Substitutions in a minibinder against a bacterial PIN domain-containing protein

The target was a bacterial PIN domain-containing protein.

Target sequence: MKVLLDTHLIIWAAEDDNALPQEAREIIQELDNTLYFSVASIWEIVIKSTLGRDDFQIDARVLRRNLRDSGYEELSIEAPHAFEIERLPLLHKDPFDRILLGQSIVEGIVLLTHDDHIRQYDFAPIRYV

Starting binder sequence: MKKYSDEKALEILRKMFRRAEKSKESNSARKFALAIYARRALKYASNPELLEYIKRVYYELIQ

Predicted structure:
């Protein structure tokens, strides 16, 4: 299957962090699954790294390179993804998560997430882990 | 510009075997690392027989 990992999951996966849920590990370990990350997540990380003091030390360039080298596909943001946001109920206001949802719906890619708020979009292709 | 293909895939596959021989890691960490090596090798491999070999070897190593 095709899965888009949210921002937290790509960070945890790249670092092999113990916070990475076991189901997410199994999805990544299944080679028949196609793994995606969004430019929106890269943008979010850049913003947090720029604003973060000493508690957020992630080099977005290094992360992006590592994910691509590990066979993750990069999803660019396109106008149809943004247009899809207009159809999303205001259940969750985070603009980065909303664009991930738009990409997931438009591209037909399952959004893999640990965020309970994203689960509320029951019409969207979401895998809660 | 694509500089490497099956030659680069074979180099990564050798690293995967070397990682599989390290016995001090937890089984979970080892399996995750092997998956990453396998995915890297598959990115560069174009020969169909090599693609199938990488997958088969990976699944054998993580049993």

All structures and outcomes described here were computed, and none was measured experimentally.

Predicted affinity for the first variant, Phe32→Lys/Ala35→Ser/Arg39→Ile, fell far below that of the starting design, which served as the reference (the best design so far). On the binder's second helix, Phe32 had nestled against target Ala13, Asp16, Leu20, Arg25 and Ile28, and Ala35 against target Gln29. Binder Arg39 had hydrogen-bonded to the target backbone at Ile28, Glu30 and Asn33. The variant could not be placed reliably, plausibly because lysine brought charge to a partly hydrophobic patch and isoleucine's side chain cannot donate hydrogen bonds.

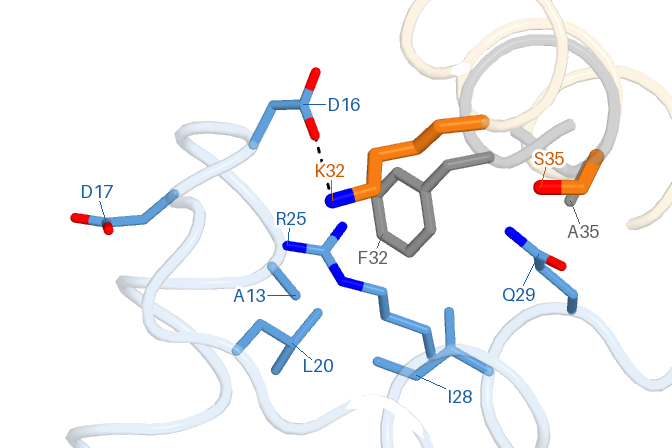
Phe32→Lys/Ala35→Ser near target Leu20, Ile28 and Gln29, with old side chains gray, new ones orange and target residues blue. Throughout, dashed lines are the polar contacts of just the one model drawn; the text counts only contacts that most of the models share.

With Ala29→Asp/Phe32→Leu/Lys43→Met, predicted binding came out weaker than for the reference. Binder Asp29 gained a salt bridge to target Arg25, but Leu32 reached only target Ile28. Binder Met43 lay against target Asp69 and Gly71, giving up lysine's hydrogen bond to the backbone of target Arg68. The new charge pair apparently did not offset the losses.

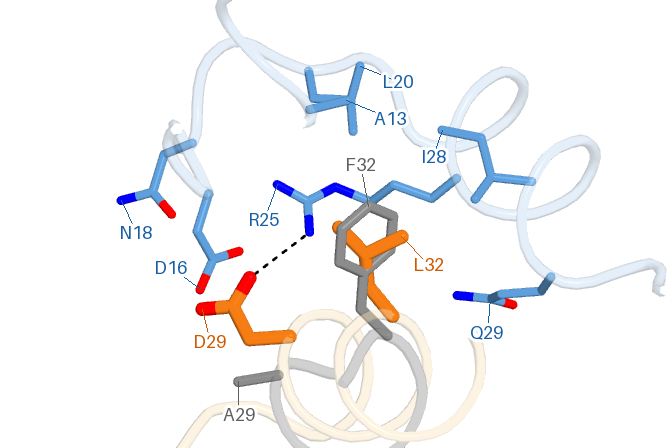
Phe32→Leu/Ala29→Asp beside target Asp16, Arg25 and Ile28.

Swapping in Phe32→Trp/Arg39→Leu/Tyr58→Gln left a far weaker predicted binder, with no dependable placement. Tyr58, on the binder's third helix, had rested on target Leu31 and hydrogen-bonded to the backbone of target Gln29. Losing that ring, losing arginine's bonds or crowding the interface with tryptophan could each have contributed.

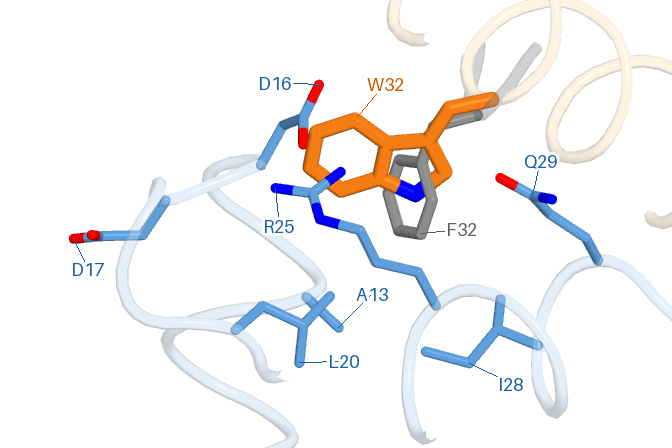
Phe32→Trp, overlaid on the reference pose, near target Ala13, Leu20 and Ile28.

Phe32→Lys/Tyr44→Arg/Tyr58→Val pushed modelled binding sharply downward. Binder Tyr44 had only grazed target Asp69, so removal of the well-engaged rings at binder positions 32 and 58 seemed the likelier cause. The complex was too uncertain to reveal new contacts, even with binder Arg39 retained.

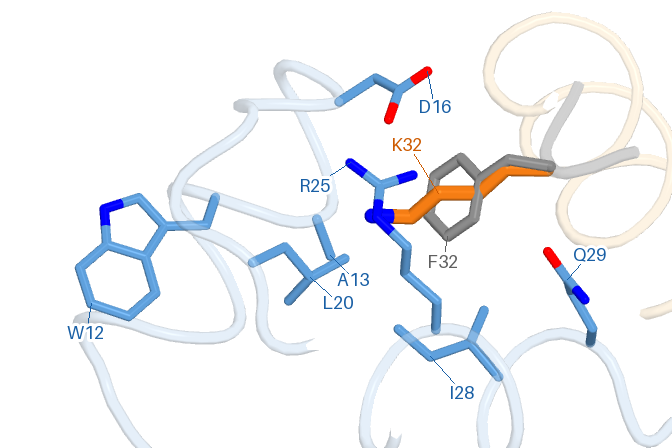
Phe32→Lys, overlaid on the reference pose, near target Trp12, Leu20 and Ile28.

Relative to the reference, Ser28→Tyr/Phe32→Ser was predicted to bind far worse, and no trustworthy arrangement emerged. Binder Ser28 had merely brushed target Arg25 and Gln29. A small, polar serine at 32 probably could not cover phenylalanine's patch, although the added bulk at 28 may also have mattered.

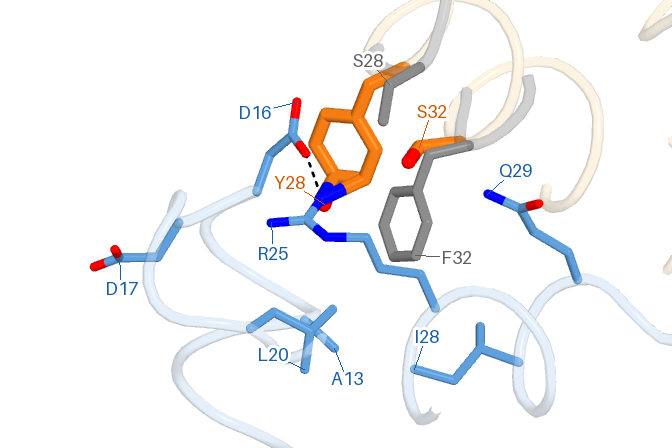
Phe32→Ser/Ser28→Tyr beside target Leu20, Arg25 and Gln29.

Predicted affinity for the Phe32→Leu/Tyr44→Arg variant stayed about the same, and the reference was kept. Binder Leu32 held on to target Asp16 and Ile28, Arg44 found no steady partner, and binder Ser28 gained a hydrogen bond to target Arg25. Leucine thus seemed a tolerable hydrophobic stand-in here, perhaps helped by that new bond.

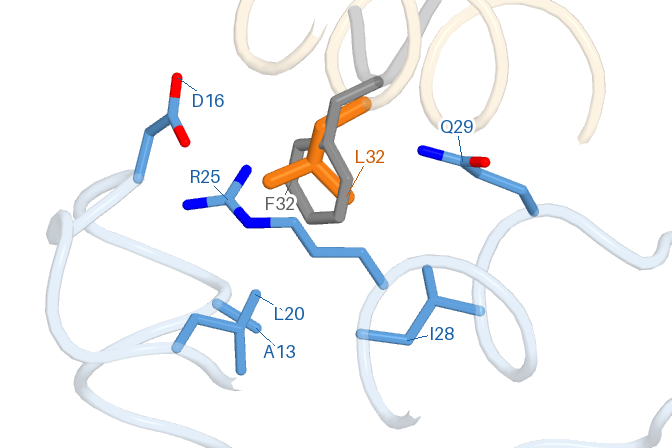
Phe32→Leu beside target Asp16, Arg25 and Ile28.

With Phe32→Ile/Arg39→Phe, computed binding came out far weaker than for the reference, leaving the binder's position unresolved. Besides bonding to the backbone, binder Arg39 had lain against target Leu31 and Leu35. Phenylalanine might suit those leucines, but it has nothing to replace the hydrogen-bond donors of arginine's guanidinium group.

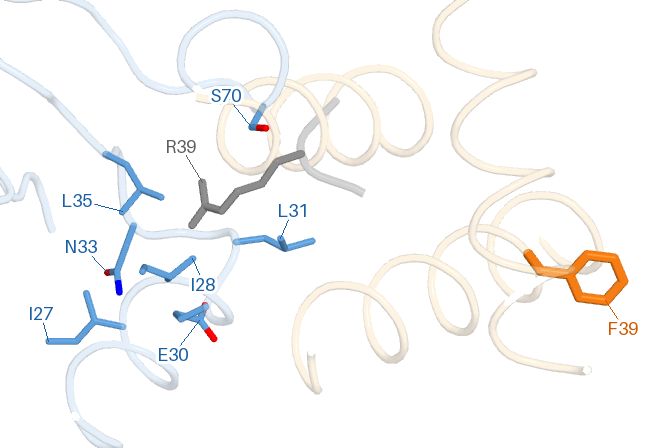
Arg39→Phe, overlaid on the reference pose, near target Leu31, Asn33 and Leu35.

Introducing Arg39→Ala/Tyr44→Asn/Tyr59→Arg gave a much weaker predicted binder and no credible complex. Tyr59, on the binder's third helix, had leaned on target Leu31 and hydrogen-bonded to its backbone and to target Glu30. Replacing it together with binder Arg39 probably stripped away much of the hold on this target loop.

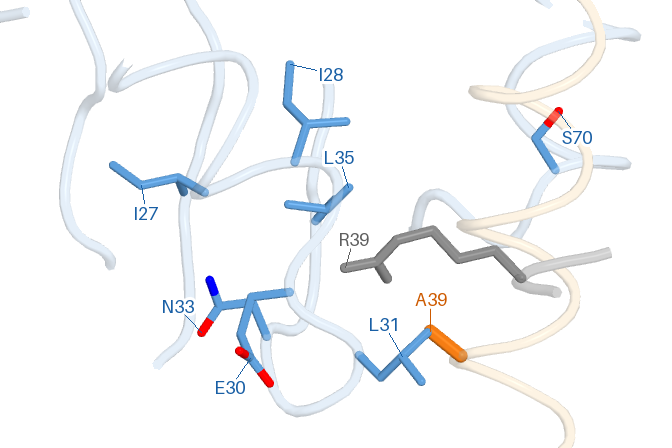
Arg39→Ala beside target Glu30, Leu31 and Asn33.

Ser28→Glu/Glu52→Lys moved predicted binding essentially nowhere and was not carried forward. Binder Glu28 only skimmed target Gln22 and Gln29, while binder position 52 had no lasting contact before or after. Binder Lys43 added some packing against target Arg68, but the new charges seemed too peripheral to matter.

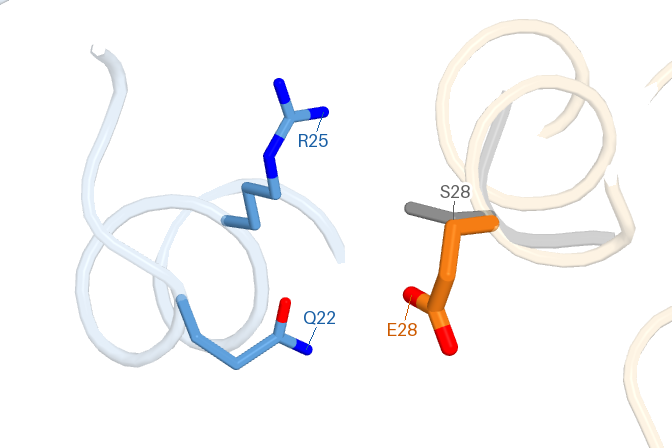
Ser28→Glu beside target Gln22 and Arg25.

Compared with the reference, Phe32→Arg/Arg39→His was expected to bind far worse. No reliable geometry was obtained, but arginine at 32 would bring positive charge near target Arg25, and histidine was probably too short to reproduce the backbone bonds of binder Arg39.

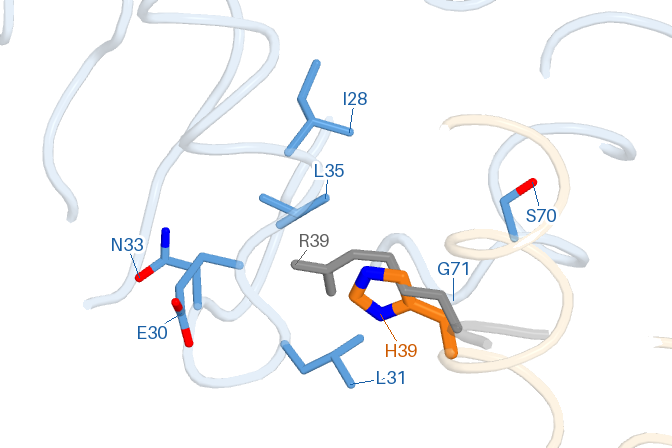
Arg39→His beside target Ile28, Glu30 and Asn33.

Predicted affinity for the Arg39→Glu/Arg40→Ser/Tyr58→Phe variant dropped steeply, and its placement was uncertain. Glutamate would likely be repelled by the backbone oxygens that suited arginine. The step also shortened binder residue 40, which had touched target Ser70, and removed the hydroxyl of binder Tyr58, so the blame could not be apportioned.

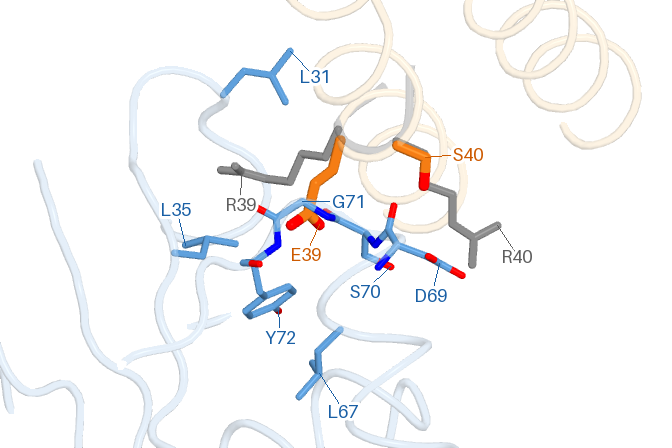
Arg39→Glu/Arg40→Ser, overlaid on the reference pose, near target Leu31, Leu35 and Ser70.

With Arg39→Thr/Tyr59→Glu, modelled binding came out far below the reference, without a convincing bound structure. Threonine can hydrogen-bond but lacks arginine's reach, and glutamate at 59 would replace an aromatic ring with a negative charge near target Glu30.

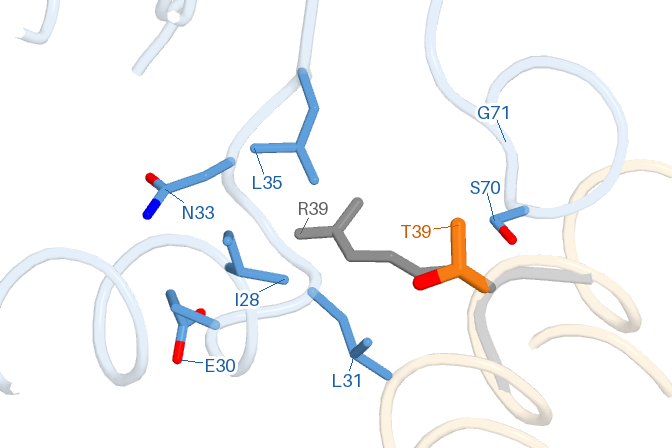
Arg39→Thr, overlaid on the reference pose, near target Glu30, Leu31 and Asn33.

Swapping in Arg39→Ile/Arg40→Tyr left a far weaker predicted binder that could not be positioned with confidence. Binder Phe32, Tyr58 and Tyr59 were all still present, suggesting that they could not compensate for losing Arg39, though the bulky tyrosine at 40 may have shared responsibility.

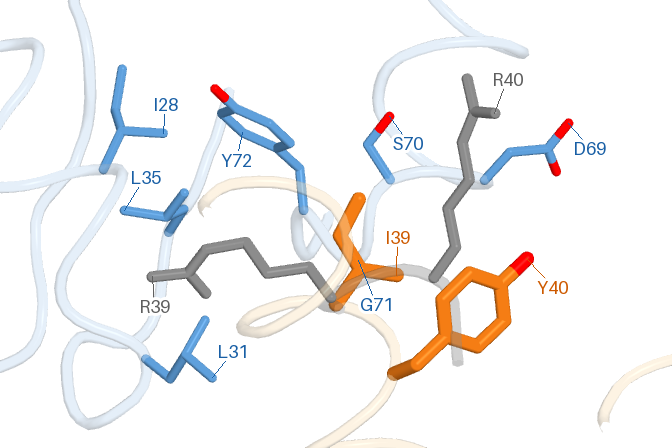
Arg39→Ile/Arg40→Tyr, overlaid on the reference pose, near target Leu31, Leu35 and Ser70.

Met1→Ser/Arg40→Ala/Lys43→Ala basically left computed binding where it was, and the reference stood. Binder residue 1 had no steady contact in either form. Ala40 only grazed target Asp69 and Ser70, and Ala43 brushed target Gly71 instead of bonding to the backbone of target Arg68. Both long side chains therefore appeared dispensable.

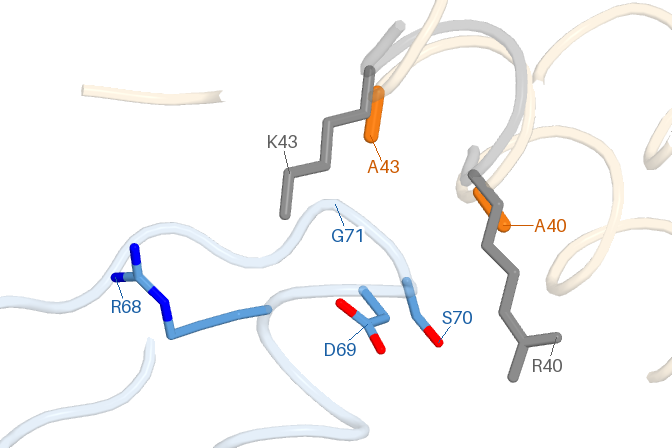
Arg40→Ala/Lys43→Ala beside target Arg68, Asp69, Ser70 and Gly71.

Relative to the reference, Ala29→Lys/Tyr44→Arg was predicted to bind better, and it became the new reference. Whereas alanine had hardly reached target Asp16, binder Lys29 lay against it and hydrogen-bonded to its backbone and to target Asn18, despite the nearby positive charge of target Arg25. Farther along the second helix, binder Arg44 formed a salt bridge with target Asp69 and a hydrogen bond to its backbone. Long, positive side chains plausibly suited these acidic sites. Neither substitution was tested alone, however, and Arg44 had found no steady partner when paired with Leu32.

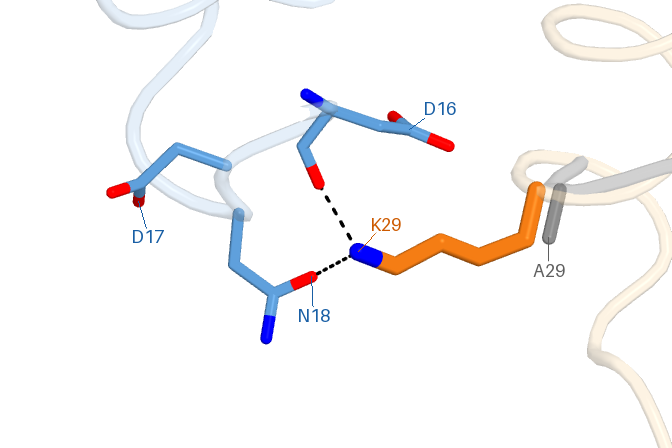
Ala29→Lys beside target Asp16, Asp17 and Asn18.

Predicted affinity for the Met1→Ser/Ser28→Lys/Ile36→Thr variant went up, and these substitutions joined Lys29 and Arg44 in the reference. Binder Lys28 settled against target Arg25, which serine had scarcely reached, although this brought like charges together. Binder Thr36 kept a faint touch on target Ser70 and lost one on target Ile28, while Ser1 remained unengaged. These contacts did not clearly explain the gain.

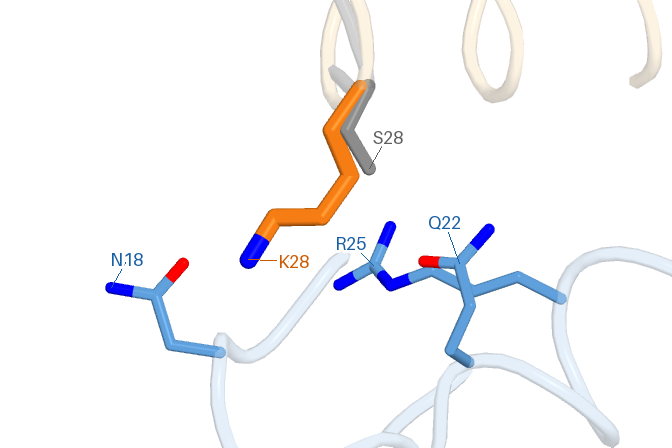
Ser28→Lys beside target Asn18, Gln22 and Arg25.

With Lys31→Asn/Phe32→Gln, predicted binding came out far weaker than for the updated reference. Binder residue 31 just skimmed target Gln29 either way, but polar Gln32 made only glancing contact with the patch phenylalanine had covered. Binder Lys29 also lost its hydrogen bonds, suggesting that this end of the interface had loosened. New contacts from binder Arg40 to target Asp69 and binder Leu42 to target Leu31 evidently did not compensate.

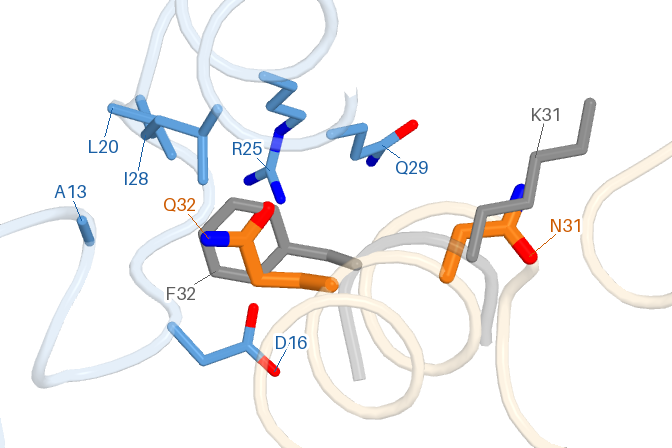
Phe32→Gln/Lys31→Asn beside target Leu20, Ile28 and Gln29.

Introducing Lys28→Asp/Lys43→Leu/Tyr58→Leu produced a much weaker predicted binder. Binder Asp28 only brushed target Arg25 despite their opposite charges, and residue 43 shifted from target Arg68 and Asp69 to Asp69 and Gly71. Binder Leu58 still met target Leu31 but lacked tyrosine's bond to the backbone of target Gln29. Although binder Leu42 and Lys55 gained contact with target Leu31, binder Tyr59 lost its packing and backbone bond there, hinting that the neighboring tyrosines worked together.

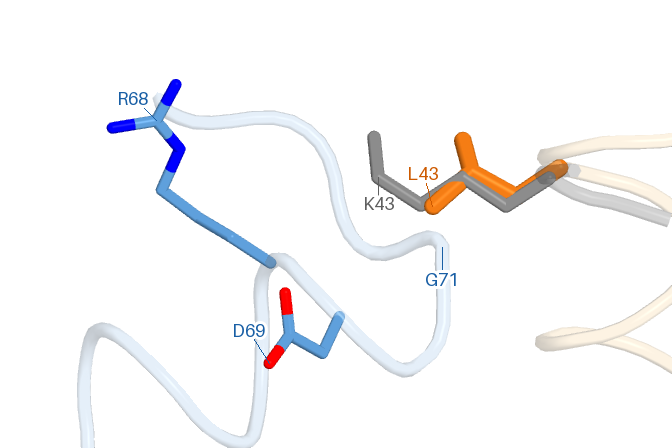
Lys43→Leu beside target Arg68, Asp69 and Gly71.

Lys31→Leu/Thr36→Asn/Arg40→Asn pushed modelled binding downward and was not kept. Binder Leu31 barely reached target Gln29, and both asparagines lay against target Ser70. Binder residue 40 traded a hydrogen bond to that serine for one to the backbone of target Asp69. Binder Phe32 and Arg39 gained some packing, but Lys29 lost its packing against target Asp16 and its bond to target Asn18, which may have outweighed those gains.

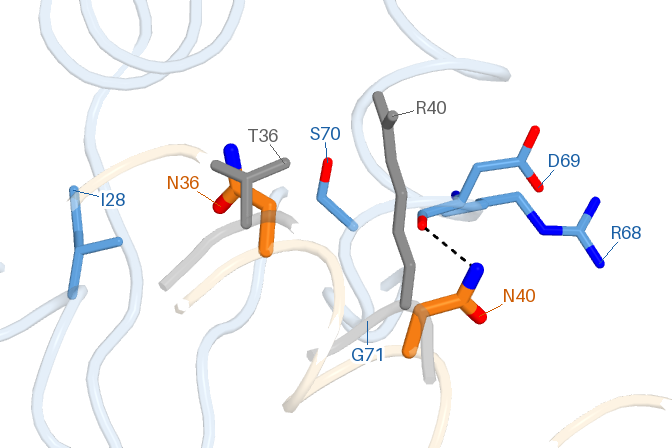
Arg40→Asn/Thr36→Asn beside target Asp69 and Ser70.

The best design overall carried Met1→Ser/Ser28→Lys/Ala29→Lys/Ile36→Thr/Tyr44→Arg. It was predicted to bind far better than the start, with a confidently modelled interface.

Final binder sequence: SKKYSDEKALEILRKMFRRAEKSKESNKKRKFALATYARRALKRASNPELLEYIKRVYYELIQ

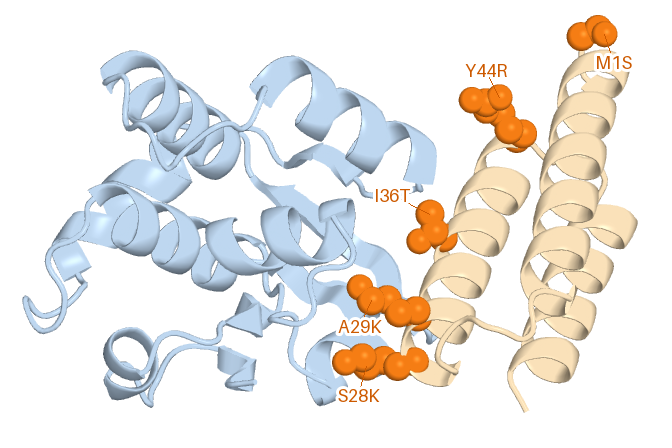
The final complex, with the target pale blue, the binder pale orange and side chains that differ from the start as orange spheres.

Taken together, the predictions favored a binder built around Phe32, Arg39, Tyr58 and Tyr59, although no step changed one residue alone. Position 32 called for a hydrophobic side chain against target Ala13, Leu20 and Ile28, preferably phenylalanine, with leucine tolerated in one combination. Position 39 called for arginine, whose length and donors suited the target backbone at Ile28, Glu30 and Asn33; every variant lacking it fared far worse. The tyrosines combined packing on target Leu31 with hydrogen bonds around it.

Around that core, the predictions favored binder Lys29 near target Asp16 and Asn18 together with binder Arg44, and then Ser1, Lys28 and Thr36 as a group. Binder positions 40 and 43 tolerated alanine. The changes to avoid were polar or charged side chains at 32, replacement of either tyrosine at 58 and 59, and loss of Arg39.